The target is an HK97 gp10 family phage protein from Xanthobacter tagetidis.

Target sequence: MVGARRLVSPAVQRAMIETLGQAGDKTRTAVRRALWRQTAAKKYGTIVAATRSYILPAVLEYRIEAKGKGLPIEEFKGLRVTRRGVAAAPWNSARTFKRSFANGGYRARLGSARFPVRRLFGPSMPKELIKDQSAETFERTGAAEVAAILPRRVGRLMP

Starting minibinder sequence: MSMRERYERQLKRLAEEHGLTPEQVEKLRKIFDEYAERYEKMREEYEKYEDEEDVQPSFSLVDQPIYFPDGKSVFIFLFPFSLSFKKNQ

Predicted starting complex, target first:
Amino acid sequence: MVGARRLVSPAVQRAMIETLGQAGDKTRTAVRRALWRQTAAKKYGTIVAATRSYILPAVLEYRIEAKGKGLPIEEFKGLRVTRRGVAAAPWNSARTFKRSFANGGYRARLGSARFPVRRLFGPSMPKELIKDQSAETFERTGAAEVAAILPRRVGRLMP
Amino acid sequence: MSMRERYERQLKRLAEEHGLTPEQVEKLRKIFDEYAERYEKMREEYEKYEDEEDVQPSFSLVDQPIYFPDGKSVFIFLFPFSLSFKKNQ
């Protein structure tokens, strides 16, 4: 257990929670934007639906989580059906999938035989949340937003 | 920039702003080191479950007041990483 947090006034404690909420929300937005660019999802709403945030006031924690499986390839930019197969640009990296085709969805044969087949998927939001630009944005923006907000909310209450 | 590097930046800022003694700086560094180690360990643990569909990684911002015996207080921010498992309980 860290420090004597219970020694601060209720007003200061509330201000610390509000600081964390405000800084956290701004950090969450920046992370969602980074994740959107990182994955090349078509819609920002896909990112919003795959992520959530909440505050834990008792421990002064703001949490950002991702959920879900790899998304169907049609959720990502660059989706096209070509003579050579299904093309898309998940991770902003254009590619055509081996042995792929459109038939009631976007699928690929696992080998040279007609079956079995599998559906084509792109990035998984849980995997992407914690790496690359998304993770870097969390670390950078979290520190910056708290530093900007805390003195205003708490400094007024500690004269 | 790594989590350790970000904590070190925070530590330098706090030391300058609050005139912290070397002993106070070292106490804060110990806390930051513990969190940085937990962060790295949890990321390594996630690699074992990376393909599990029910693993939900999270980042956290933790606001923590630290009080020193001489009456100084500082607020530190910690960036823990957590895993939770949704599957079957």
């Amino acid at each position: 257990m860290v420090g004597a947090r219970r020694l601060v006034s209720p007003a200061v404690q509330r201000a610390m929670i509000e600081t964390l909420g405000q800084a956290g929300d701004k950090t969450r937005t920046a992370v969602r934007r980074a994740l959107w660019r990182q994955t090349a999802a078509k819609k920002y709403g896909t990112i919003v639906a795959a992520t959530r945030s909440y505050i834990l006031p008792a421990v002064l924690e703001y949490r950002i989580e991702a959920k879900g499986k790899g998304l169907p390839i049609e959720e990502f930019k660059g989706l096209r059906v070509t003579r050579r197969g299904v093309a898309a640009a998940p991770w902003n990296s254009a590619r055509t999938f081996k042995r792929s085709f459109a038939n009631g969805g976007y699928r690929a044969r696992l080998g040279s035989a007609r079956f079995p087949v599998r559906r084509l998927f792109g990035p998984s939001m849980p995997k992407e949340l914690i790496k690359d630009q998304s993770a870097e944005t969390f670390e950078r923006t979290g520190a910056a937003e708290v530093a900007a907000i805390l003195p205003r909310r708490v400094g007024r209450l500690m004269p | 920039m790594s989590m350790r590097e970000r904590y070190e930046r925070q530590l330098k800022r706090l030391a300058e702003e609050h005139g912290l003694t070397p002993e106070q700086v070292e106490k804060l560094r110990k806390i930051f080191d513990e969190y940085a180690e937990r962060y790295e360990k949890m990321r390594e643990e996630y690699e074992k479950y990376e393909d599990e569909e029910d693993v939900q990684p999270s980042f956290s911002l933790v606001d923590q007041p630290i009080y020193f015996p001489d009456g100084k207080s500082v607020f530190i921010f910690l960036f823990p990483f957590s895993l939770s498992f949704k599957k079957n309980q």

Every structure and binding outcome here is a computed prediction, not a measurement.

In the starting binder, our first baseline, helix residue Y39 hydrogen-bonds to target E139, and strand residue F75 rests against target M16, L150, V154 and M158. Should Y39G with F75P be considered a gain-of-binding variant? Yes, it gains a great deal of predicted binding and becomes the baseline. Neither new residue holds a steady contact, although binder R43 gains a salt bridge to E139. The contacts do not explain so large a gain, and this variant cannot separate the two substitutions.

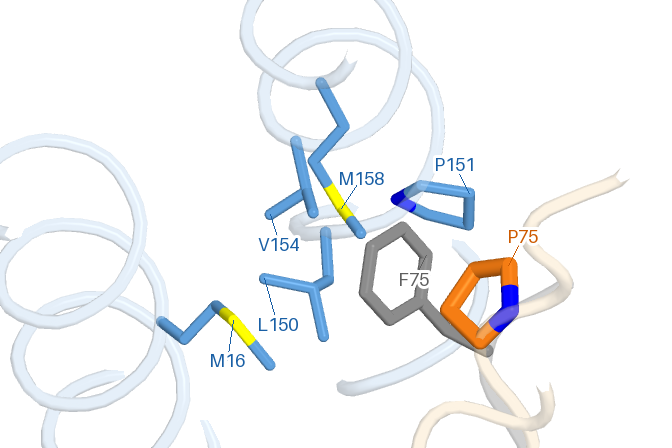
F75P near target M16, L150, V154 and M158, with the old side chain gray, the new one orange and target residues blue. Each close-up shows one of several predicted models, with close polar atoms joined by dashes; some don't hold up in repeat predictions, and the text doesn't count them.

Binder Q56, on the first strand, only grazes target R52, E65 and A66. Does Q56R undermine what the baseline already does well? Yes, it severely undermines predicted binding. The arginine forms a salt bridge with target E65 and touches K67, but also approaches the positive R52. Repulsion may outweigh the new ion pair.

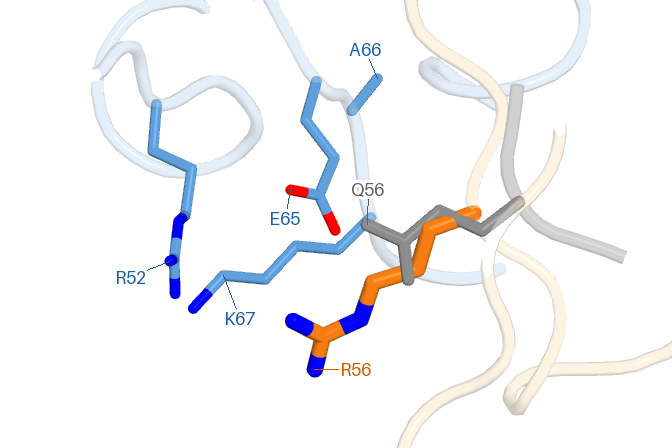
Q56R with target R52, E65, A66 and K67.

Binder E50 lies in a loop, with no steady target contact. How does E50R look for binding? Poor; predicted binding deteriorates sharply. The arginine lies against target K127, so the likely cost is replacing a negative charge with a positive one beside a lysine.

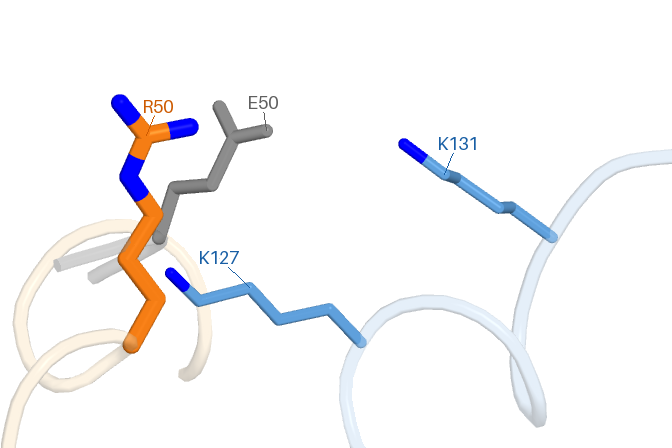
E50R with target K127 and K131.

On the binder's first helix, R6 forms a salt bridge with target E136 and touches E139 and R140, while strand residue P65 meets target M16. If R6F and P65F were the only differences from the baseline, would binding remain the same? No, it is predicted to decrease. F6 touches only target A143, and F65 reaches M16 and L60. Losing the salt bridge is a plausible cause, but either substitution could be responsible.

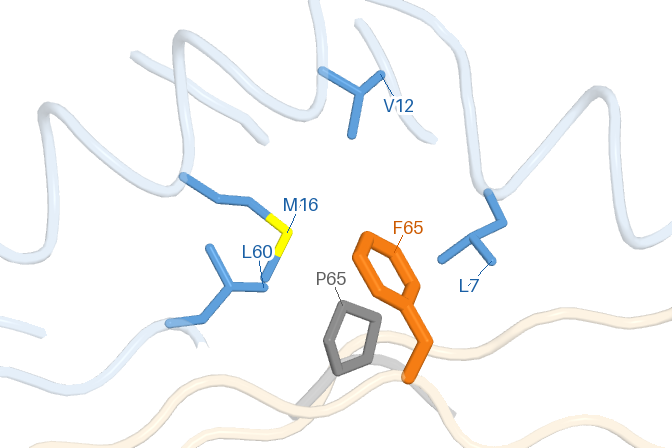
P65F with target L7, V12, M16 and L60.

Binder F59 pairs its backbone with target I64 and nestles among L129, I130, A135 and F138. Is F59Y a gain-of-binding variant? No, it suffers a large predicted loss. Tyrosine keeps those contacts and adds a hydrogen bond to the I130 backbone, while binder R43 loses its salt bridge to target E139. This greasy pocket probably accommodates a hydroxyl badly, even one with a partner.

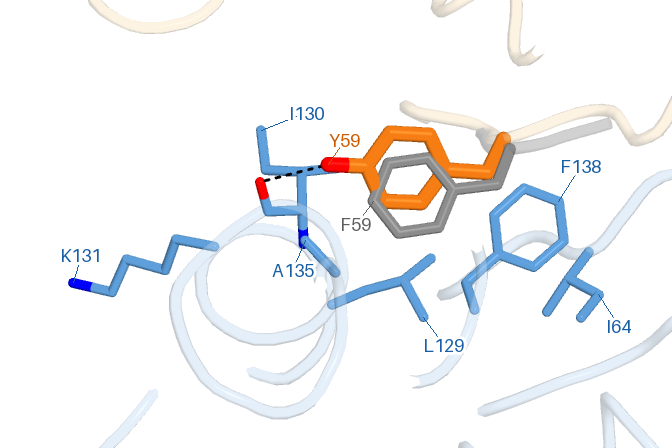
F59Y with target I64, L129, I130, A135 and F138.

Farther along that strand, binder D63 touches target L60 and pairs with its backbone. Does D63L undermine the baseline's strengths? No, it builds on them, improving predicted binding, and becomes the baseline. Leucine keeps the backbone bond and reaches target M16, T19, L20 and L150. This largely nonpolar patch presumably prefers a hydrocarbon to a charge that must shed water to fit.

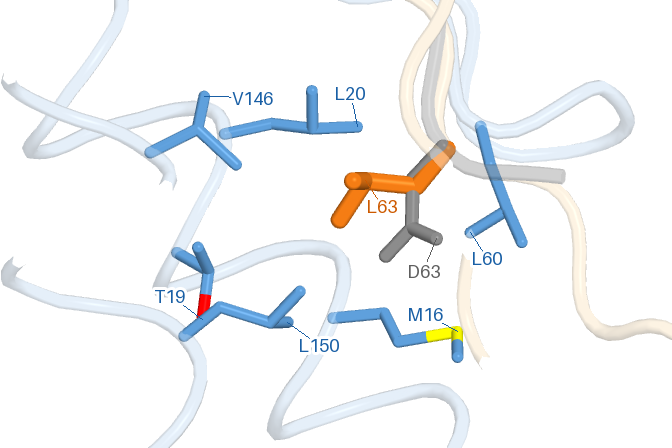
D63L with target M16, T19, L20, L60 and L150.

Binder G39 has no steady target contact. How does restoring its tyrosine, G39Y, look for binding? Unremarkable, with predicted binding about unchanged, so glycine stays. The hydrogen bond to target E139 returns without evident benefit. This suggests that the first variant's gain owed more to F75P, although the binder has changed since then.

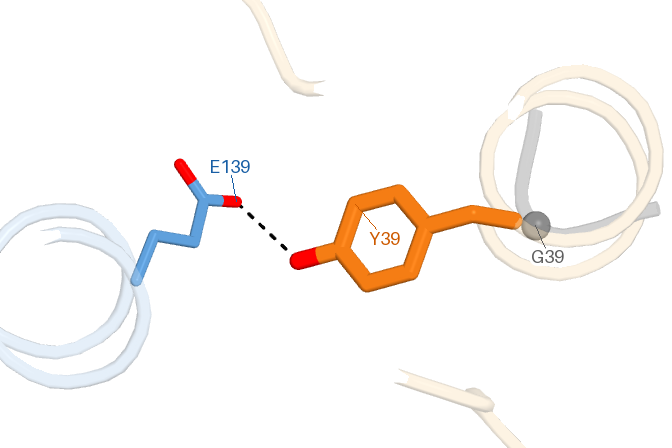
G39Y with target E139.

Binder Y67, on the first strand, leans on target R6 and V8. If Y67N were the only difference, would binding remain the same? Yes, it is predicted to stay about level, and the baseline stands. Asparagine merely brushes target residues A4 through L7, so the ring's contacts with this loop seem dispensable.

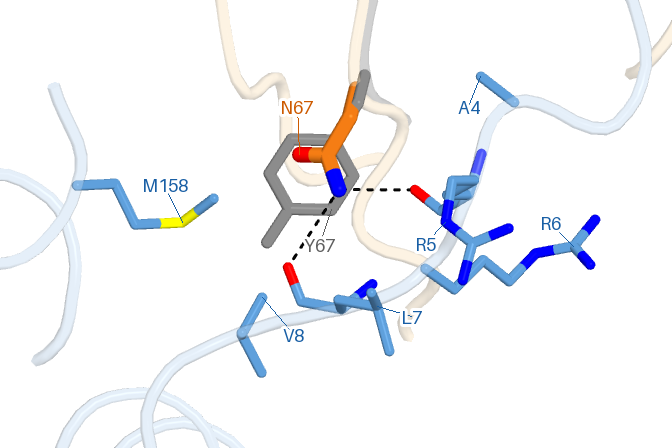
Y67N with target A4, R5, R6, L7 and V8.

Binder F59 sits among target I64, L129, I130 and F138, S60 hydrogen-bonds to target E61, and Y67 still meets target R6 and V8. Should F59L, S60G and Y67N together count as a gain-of-binding variant? Yes, predicted binding rises, and all three enter the baseline. L59 keeps the backbone pairing and most pocket contacts, G60 gives up the hydrogen bond, and N67 bonds to the backbone of target L7. Binder L61 also gains contact with target L20 and V146. Since Y67N alone was neutral, the gain may come from positions 59 and 60 letting the strand settle differently, but neither is tested alone.

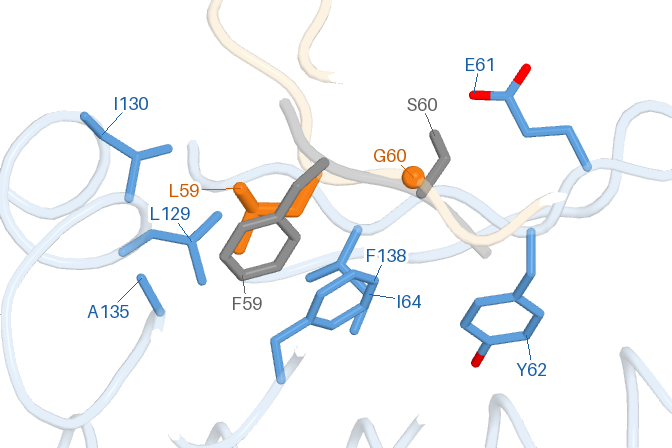
F59L and S60G with target E61, I64, L129, I130 and F138.

Binder loop residue E52 hydrogen-bonds to target S124 and touches K127. Binder L61 meets target L20 and V146 while pairing with the Y62 backbone, and Q64 has no steady partner. Do E52Y, L61I and Q64Y undermine the baseline? No, the variant keeps pace in predicted binding and is not adopted. Y52 loses the loop's contacts, I61 keeps the backbone bond and touches target L20 and F138, and Y64 finds target A4. The substitutions may each be harmless or may offset one another.

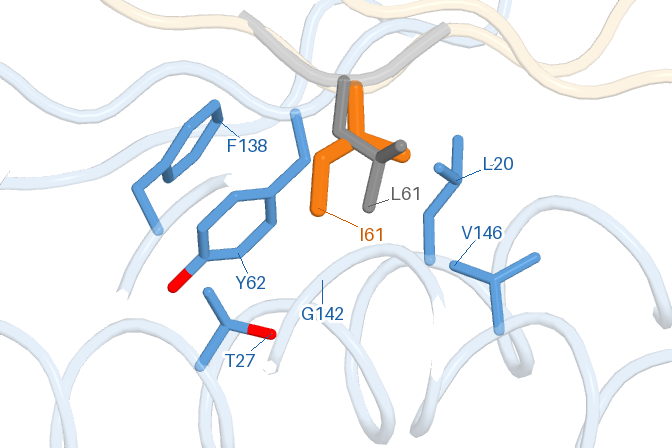
L61I with target L20, Y62, F138 and V146.

Binder Q56 now touches target E65 and hydrogen-bonds to the A66 backbone, while L61 lies against target L20 and V146. How does Q56E with L61D look for binding? Poor; predicted binding falls steeply. The model cannot place this binder reliably, so its contacts are unknown. In the baseline's arrangement, E56 would face the negative E65 and D61 would bring charge into a hydrophobic site. Either could be damaging.

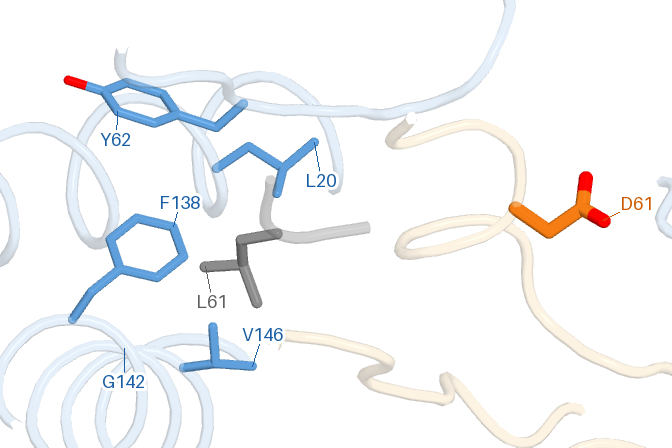
L61D, laid onto the baseline's pose, with target L20, Y62, F138 and V146.

Binder P75 by now touches target L150 and M158. If P75W were the only difference, would binding remain the same? Yes, the prediction hardly moves, and proline stays. Tryptophan spreads across target V8, M16, L60 and L150, while binder P65 loses contact with M16, perhaps trading one contact for another. A large ring is tolerated here, so smaller size alone is an unlikely explanation for any benefit of F75P.

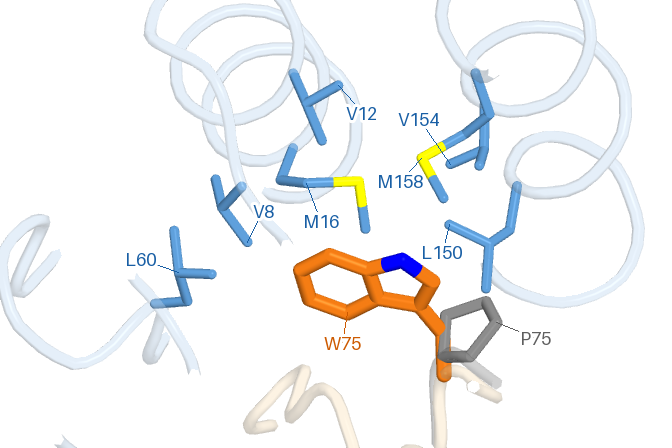
P75W with target V8, M16, L60, L150 and M158.

Binder Q64 still lacks a steady partner. Should Q64E be considered a gain-of-binding variant? No, its predicted effect is neutral, and the baseline stands. Glutamate only skims target R5, forming no salt bridge. This side chain probably sits too far out to matter much.

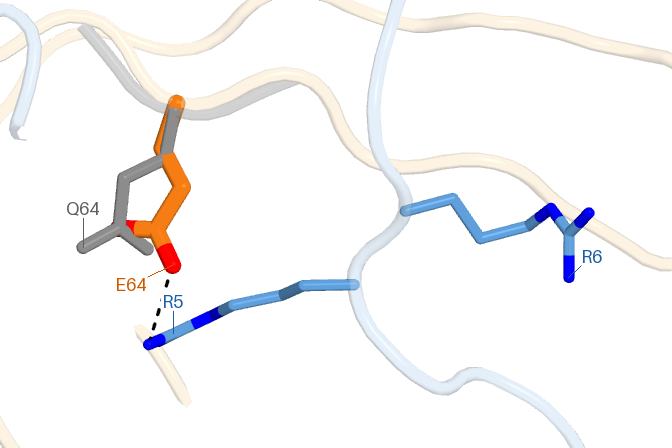
Q64E with target R5 and R6.

Binder L59 contacts target L129, I130 and F138, and L61 contacts target L20 and V146. Does L59P with L61F undermine the baseline? Yes, it weakens predicted binding. Both keep backbone bonds to the target, and F61 extends its reach to target G24, T27, Y62, F138 and G142, but binder E52 and Q56 lose contacts. Proline, which lacks a backbone NH, may strain the strand, or phenylalanine may crowd its site. We cannot tell which.

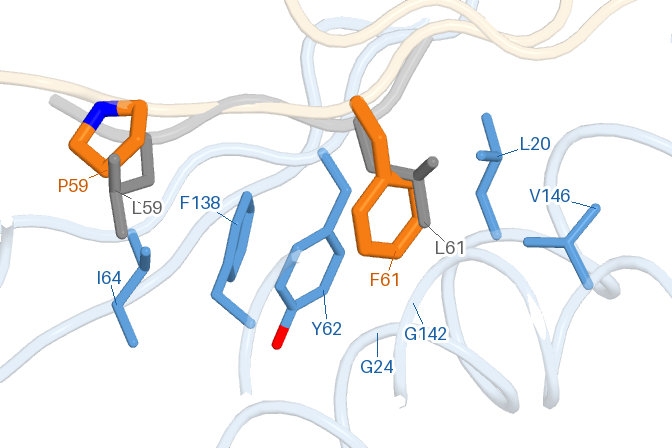
L59P and L61F with target L20, G24, Y62, I64 and F138.

Binder L63 lies against target M16, T19 and L20 and pairs with the L60 backbone. How does L63I look for binding? Unremarkable, with predicted binding essentially unchanged, so leucine stays. Isoleucine preserves those contacts and adds target V146. The patch appears content with either branched hydrocarbon.

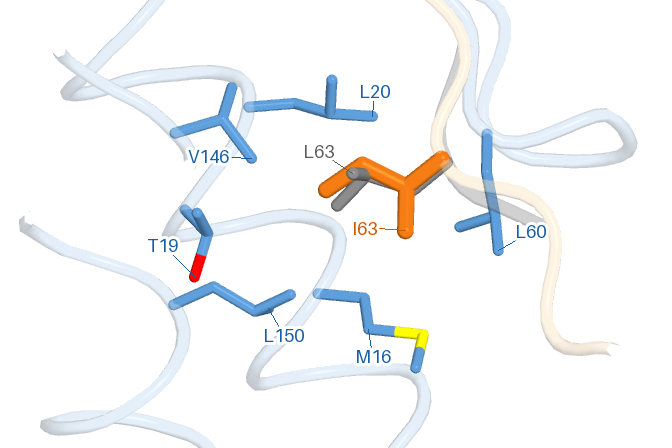
L63I with target M16, T19, L20, L60 and V146.

The best design overall therefore carries Y39G, F59L, S60G, D63L, Y67N and F75P. It is predicted to bind far better than the start, with a confidently modelled interface.

Final sequence: MSMRERYERQLKRLAEEHGLTPEQVEKLRKIFDEYAERGEKMREEYEKYEDEEDVQPSLGLVLQPINFPDGKSVPIFLFPFSLSFKKNQ

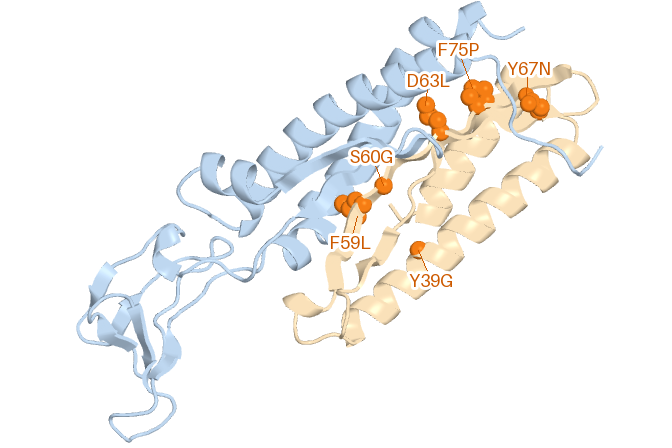
The final complex, with the target pale blue, the binder pale orange and side chains that differ from the start shown as orange spheres.

What, then, does this target want? The predictions favor a binder strand whose positions 59, 61 and 63 pair with the backbones of target I64, Y62 and L60 and present medium-sized hydrophobic side chains. Leucine serves at all three: 59 against target L129, I130 and F138, 61 against L20 and V146, and 63 against M16, T19 and L20. Isoleucine also works at 63 and appears tolerable at 61. Binder F77, F79 and F81 extend the nonpolar surface, though they were never varied.

Around this core, the predictions favor neutral glutamine at binder position 56, proline or tryptophan at 75 and, less certainly, arginine at 6 to pair with target E136. Positions 39, 64 and 67 look permissive. They disfavor tyrosine at 59, aspartate at 63, and arginine at 50 or 56, near target K127 and R52. The pairs Q56E with L61D and L59P with L61F are also best avoided. An added hydrogen bond or salt bridge is no guarantee of better predicted binding when the side chain does not suit its surroundings.